The target was a histidine kinase from Streptomyces, possibly a single domain of it. Its binding site spanned helices, strands and loops, mixing hydrophobic and aromatic side chains with histidines and positively charged residues.

Target sequence: MTHTPHPTTLSPQPDPATRLLPSRTDYDVIVLPSGVVRPGHDTVSGEQAHALAEQAQRIEMIHRLGIPTQPTRYFDHLATDMAHRTGFLYGMVNLFLEEQTFIGLHNPPADSGYLTVDRTMNRDHGWCPEVVNRKKALPLHNVHAYHRFSSNYVVDAVGIQSYFGAPLIHDDIAVGTVCVIDPDPRPLDDALRLRDIVLNIRDTAMQAITTRDTCQ

The starting design was a helical minibinder of 90 residues: MSEEEKRRLAEYMLLQAEEALELFEEYGGDEDFKDLAEDAAEYLAIRAYRFSKGDEELERAYREFVRVMRERGAVEALKEIIKILEEILA

All structures and binding effects described here were predicted by computation, and none was measured. Each mutant was made from, and compared with, the best design so far, and mutations were carried forward only where stated. Mutated residues belong to the binder, and the partners they touched belong to the target.

The first mutant had alanine in place of Leu23, which touched Tyr146 and Leu188; valine in place of Phe33, which sat among Pro139, Ala191, Leu192 and Arg195; and threonine in place of Arg47, which hydrogen-bonded to His147. It was computed to be highly unfavorable. Ala23 kept only Leu188, Val33 merely grazed Leu192, and Thr47 left His147, suggesting that the smaller side chains covered too little of the site.

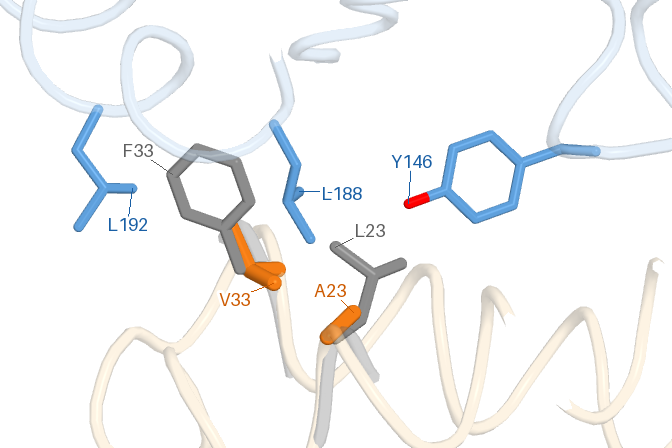
Valine in place of Phe33 and alanine in place of Leu23 near target Tyr146, Leu188 and Leu192, with the old binder overlaid on the new pose (old side chains gray, new orange, target blue). In every panel, a dashed line is a polar contact in that particular model; only those that persist from model to model count as bonds in the text.

Next came asparagine in place of Glu19, which touched Ala145; histidine in place of Tyr43, which touched His147 and Arg148; and glutamate in place of Arg50, which grazed Leu21. These were expected to enhance affinity, and all were kept. His43 retained Arg148 and Glu50 had no steady partner. Asn19 hydrogen-bonded to His141 and Tyr146, so its short amide plausibly suited those polar rings.

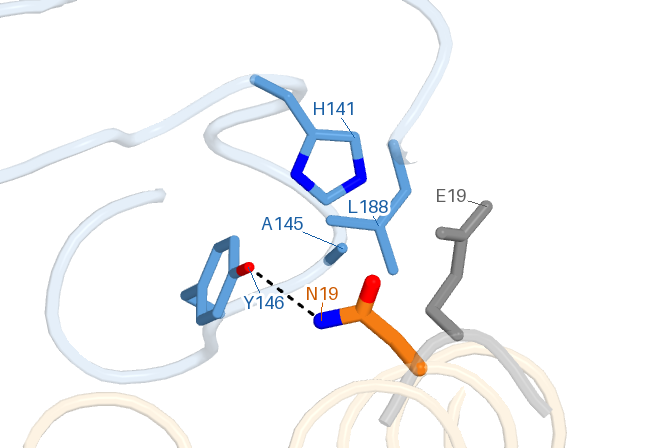
Asparagine in place of Glu19, with target His141, Ala145 and Tyr146.

Tryptophan in place of Asp32, a salt-bridge partner of Arg195, was paired with histidine in place of Ile46, then without a steady contact. Predicted affinity fell sharply. Trp32 lay against Ala137, Arg195 and Leu199, and His46 met the target's Tyr27. The added bulk apparently could not replace the charge pair.

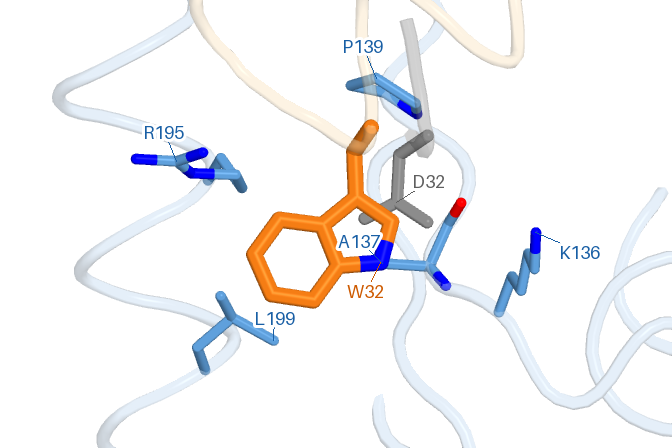
Tryptophan in place of Asp32, with target Ala137, Arg195 and Leu199.

Another mutant put arginine in place of Glu22, which touched Leu188, and glutamate in place of Lys53, a loop residue with no partner. The pair was computed to be favorable and was carried forward. Glu53 stayed free, while Arg22 kept Leu188 and formed a salt bridge with Asp189, the likely source of the gain.

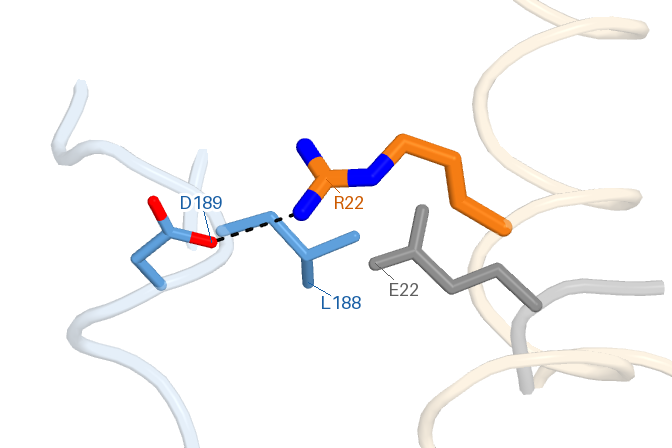
Arginine in place of Glu22, with target Leu188 and Asp189.

Histidine in place of Leu23, beside Tyr146 and Leu188, came with two mutations away from the interface: phenylalanine in place of Glu59 and proline in place of Arg63. They were expected to reduce affinity. His23 kept both neighbors and hydrogen-bonded to Tyr146, so the cost may have come from proline, which tends to disrupt helices.

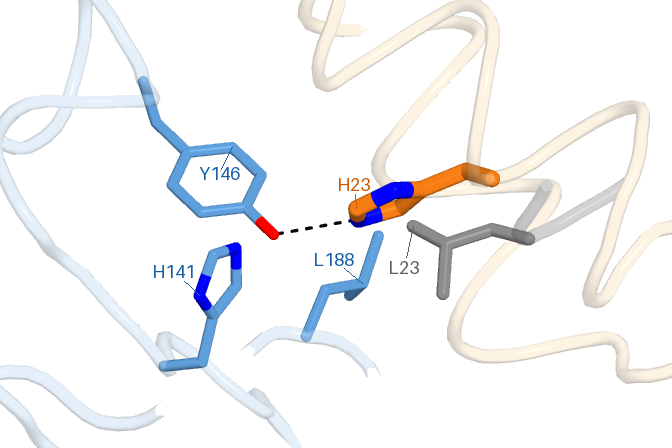
Histidine in place of Leu23, with target Tyr146 and Leu188.

Proline in place of Glu31 and valine in place of Ala45 altered two positions lacking steady contacts. The computed effect was about neutral. Val45 reached Leu32 to no evident benefit. Pro31 made no contact and was perhaps tolerated because it sat at the start of a helix, where proline fits more easily.

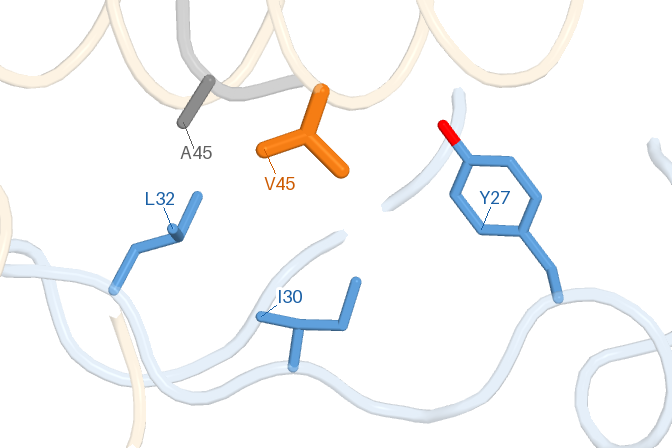
Valine in place of Ala45, with target Tyr27, Ile30 and Leu32.

The next mutant had histidine in place of Gln16, which hydrogen-bonded to the His144 backbone; alanine in place of Leu36, which touched Pro139, Leu140 and Tyr146; and arginine in place of the unengaged Ile46. It was computed to be unfavorable. Arg46 hydrogen-bonded to His147, but His16 lost the backbone bond and Ala36 kept only Tyr146, losses that probably outweighed the gain.

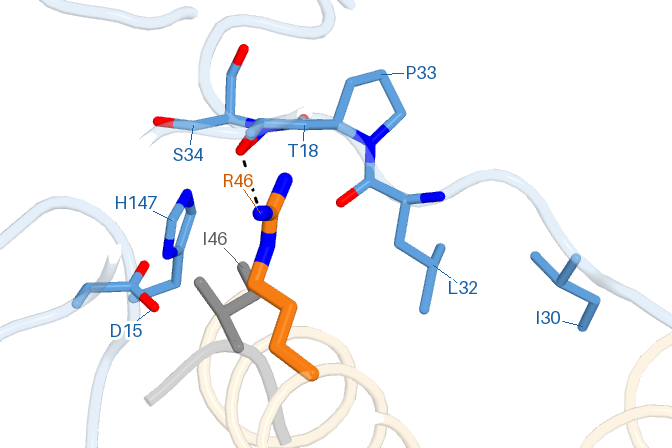
Arginine in place of Ile46, with target Leu32, Pro33 and His147.

Tyrosine in place of Arg22, the partner of Asp189, was combined with glutamate in place of Leu23, beside Tyr146 and Leu188, and histidine in place of Glu50, which now grazed His147. Expected affinity hardly moved. Tyr22 rested on Leu188 and Asp189, His50 brushed the target's Pro22, and Glu23 kept both neighbors while hydrogen-bonding to Tyr146, perhaps offsetting the lost salt bridge.

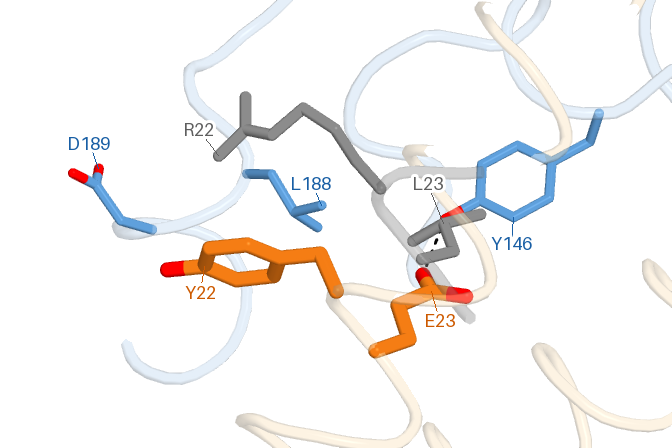
Glutamate in place of Leu23 and tyrosine in place of Arg22, with target Tyr146, Leu188 and Asp189.

Then came tyrosine in place of Phe33, in the patch around Pro139; isoleucine in place of Asp39, which paired with Arg148; and aspartate in place of the free Glu53. The computed result was strongly unfavorable. Tyr33 hydrogen-bonded to the Ala191 backbone but lost Arg195, and Ile39 lay against Arg134, Arg148 and Phe149 with no charge to offer. Either the added hydroxyl or the missing salt bridge could have been responsible.

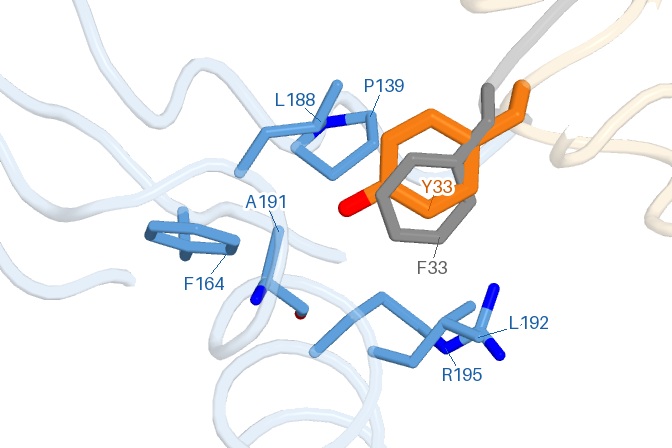
Tyrosine in place of Phe33, with target Pro139, Ala191, Leu192 and Arg195.

Asparagine in place of Tyr12, which touched His144 and hydrogen-bonded to Ser150, accompanied alanine in place of Ile46 and asparagine in place of Arg67, both unengaged. Predicted affinity was essentially unchanged. Asn12 only skimmed His144 and the others found no partner, implying that the tyrosine's contacts contributed little.

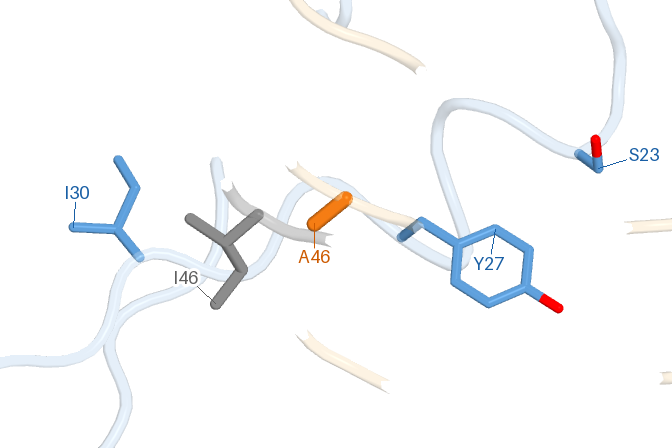
Alanine in place of Ile46, with target Ser23, Tyr27 and Ile30.

Alanine in place of Leu23, beside Tyr146 and Leu188, returned with methionine in place of Glu50, near His147, and proline in place of the free Arg63. This mutant was expected to reduce affinity greatly. Met50 reached the target's Tyr27, but Ala23 again lost Tyr146. Reaching that ring probably mattered, although the proline may have shared the blame.

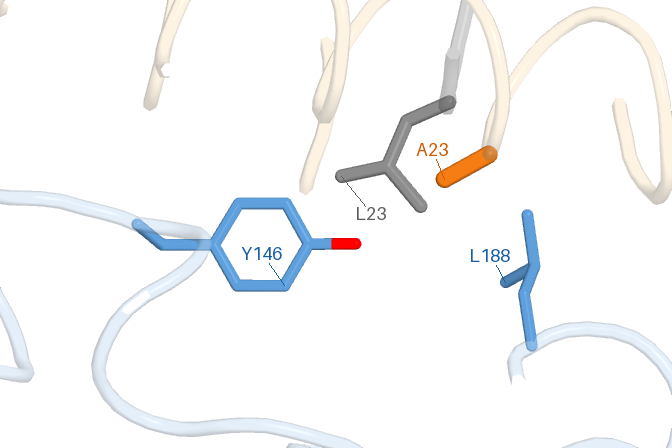
Alanine in place of Leu23, with target Tyr146 and Leu188.

Tryptophan in place of Asp35, which paired with Lys136, was tried with glycine in place of Ile46 and isoleucine in place of Arg63, neither in steady contact. The set was computed to be roughly neutral. Gly46 brushed Ile30, and Trp35 settled against Arg134 and Phe149, where new packing may have compensated for the salt bridge.

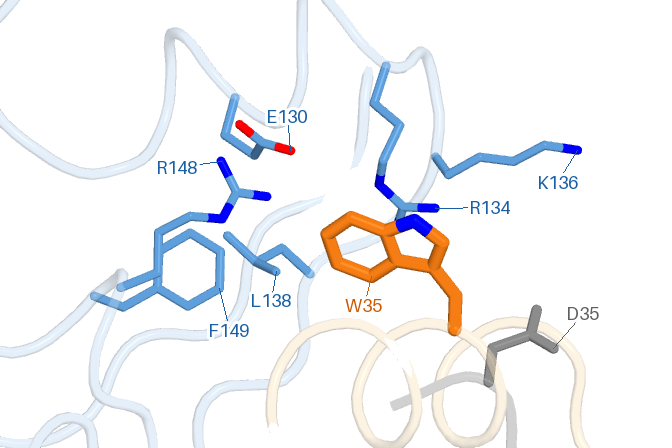
Tryptophan in place of Asp35, with target Arg134, Lys136 and Phe149.

A further mutant carried isoleucine in place of Phe33, in the Pro139 patch; glutamine in place of His43, against His147 and Arg148; and histidine in place of Arg47, hydrogen-bonded to His147. Expected affinity declined. Gln43 kept its neighbors, His47 lost the hydrogen bond, and Ile33 touched only Leu192, suggesting that a branched side chain could not span the patch as the ring had.

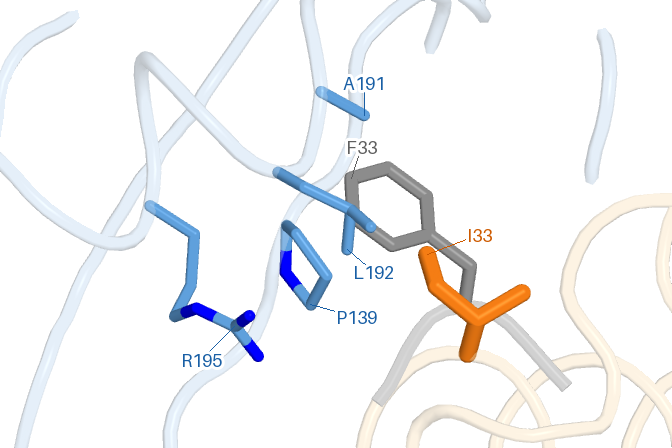
Isoleucine in place of Phe33, with target Pro139, Ala191, Leu192 and Arg195.

Arginine in place of Glu26, close to the like-charged Asp189, came with aspartate in place of Phe33, in the same patch as before, and alanine in place of the free Arg67. This was computed to be very unfavorable. No reliable complex could be modelled, leaving the contacts unknown, but a charge on that largely hydrophobic surface was a plausible cause.

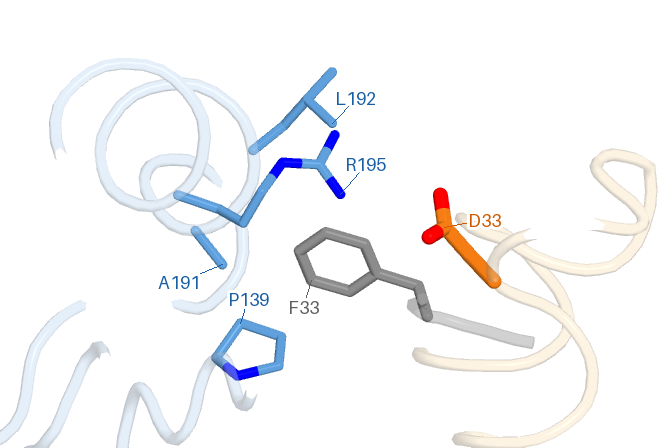
Aspartate in place of Phe33, overlaid on the earlier design's pose, with target Pro139, Ala191, Leu192 and Arg195.

Leucine in place of Arg47, hydrogen-bonded to His147, was joined by tyrosine in place of Phe51 and phenylalanine in place of Met69, both without partners. The mutant was expected to enhance affinity and became the best design so far. Leu47 lay against His147, which now hydrogen-bonded to the binder's Glu50; Phe69 reached Pro33, and Tyr51 stayed free. Broader nonpolar contact may have helped, though no single mutation could be credited.

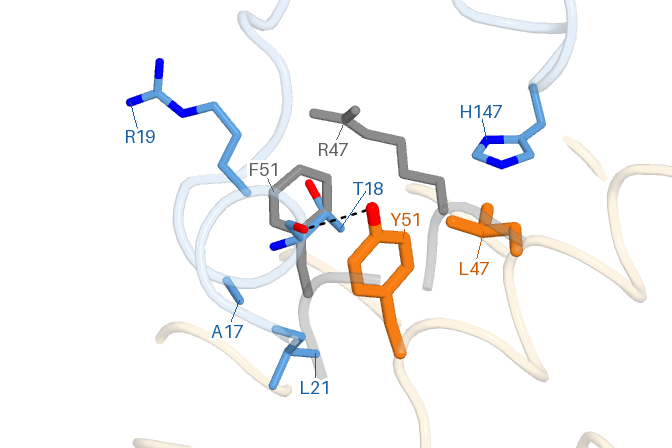
Leucine in place of Arg47 and tyrosine in place of Phe51, with target Leu21 and His147.

Asparagine in place of Tyr12, still contacting His144 and Ser150, reappeared alongside glutamine in place of the free Tyr51. Little change in affinity was predicted. Asn12 just brushed His144 and Gln51 had no partner, so neither tyrosine seemed essential.

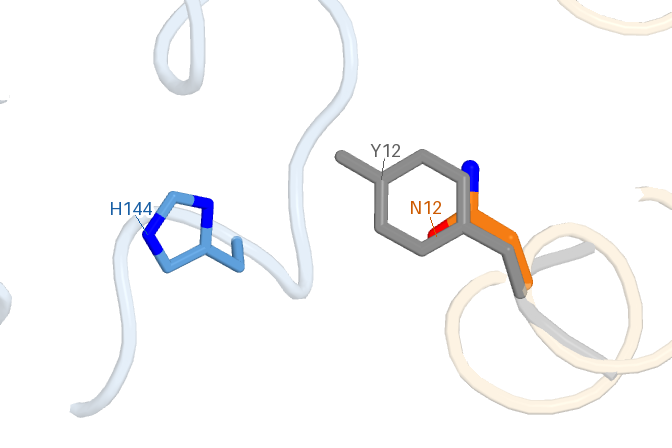
Asparagine in place of Tyr12 near target His144, with the old binder overlaid on the new pose.

Glutamate in place of Asp39, paired with Arg148, was tested with arginine in place of Glu42, against Leu32, and alanine in place of Leu47, against His147. Together they were computed to be unfavorable. Glu39 kept the salt bridge and Ala47 still touched His147, while Arg42 left Leu32 and only grazed Leu20. Poorer packing was one possible explanation.

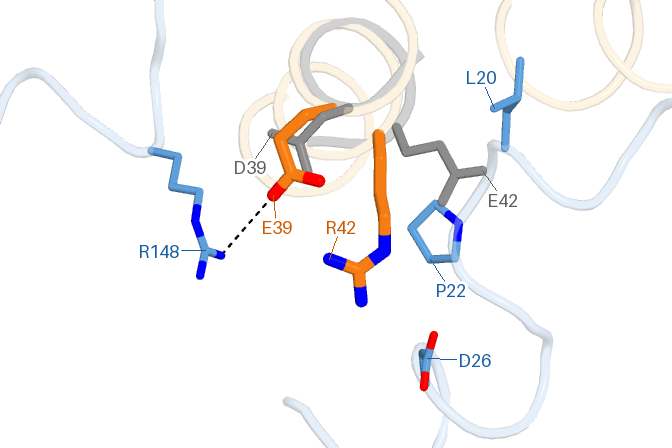
Arginine in place of Glu42 and glutamate in place of Asp39 near target Leu20 and Arg148, with the old binder overlaid on the new pose.

Glutamine in place of the unengaged Arg8 came with tyrosine in place of Glu42, against Leu32, and lysine in place of Leu47, against His147. These were expected to reduce affinity. Tyr42 spread over Ile30, Leu32, Val37 and Arg38, and Lys47 hydrogen-bonded to His147. Those gains did not explain the result, but contacts lost by the binder's Ala40 and His43 as it shifted may have contributed.

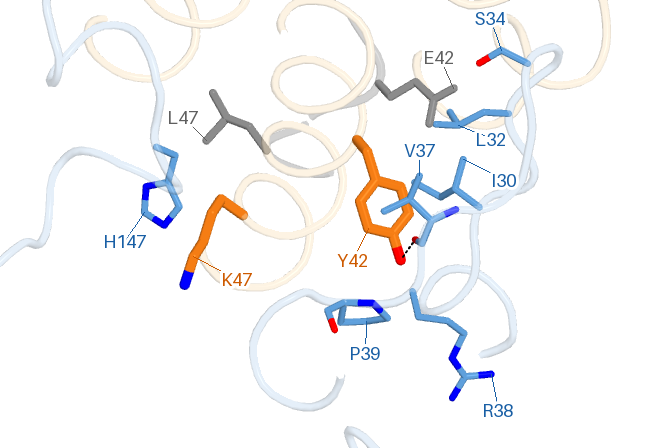
Tyrosine in place of Glu42 and lysine in place of Leu47, with target Ile30, Leu32, Val37, Arg38 and His147.

The best design overall had acquired Asn19, Arg22, His43, Leu47, Glu50, Tyr51, Glu53 and Phe69. It was computed to be far more favorable than the start, with a confidently predicted interface.

Final sequence: MSEEEKRRLAEYMLLQAENALRLFEEYGGDEDFKDLAEDAAEHLAILAYEYSEGDEELERAYREFVRVFRERGAVEALKEIIKILEEILA

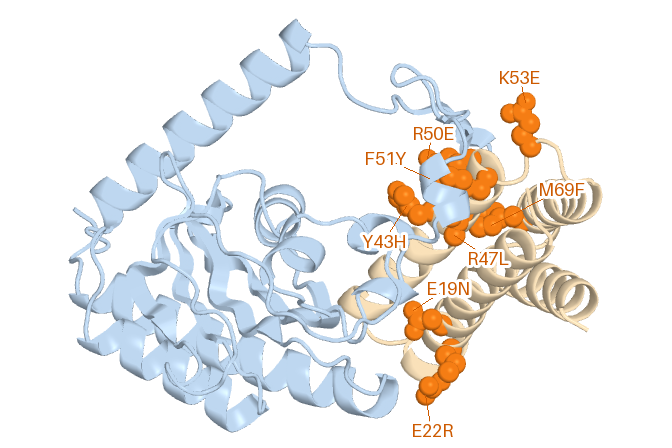
The final complex, with the target pale blue, the binder pale orange and side chains that differ from the start as orange spheres.

The predictions favored a binder anchored by Phe33 on the target's Pro139 and Leu192 patch, with Leu36 and a side chain at position 23 long enough to reach Tyr146. Around these, they favored hydrogen-bonding amides at 16 and 19, acids at 32 and 39 facing Arg195 and Arg148, arginine at 22 facing Asp189, and nonpolar Leu47 and Phe69 against His147 and Pro33. Binder positions 12, 35 and 46 appeared tolerant. Because mutations came in groups, these assignments remained inferences. The predictions argued against replacing Phe33, shrinking Leu23 or Leu36 to alanine, removing the acids at 32 and 39, and putting proline at 63 in the third helix.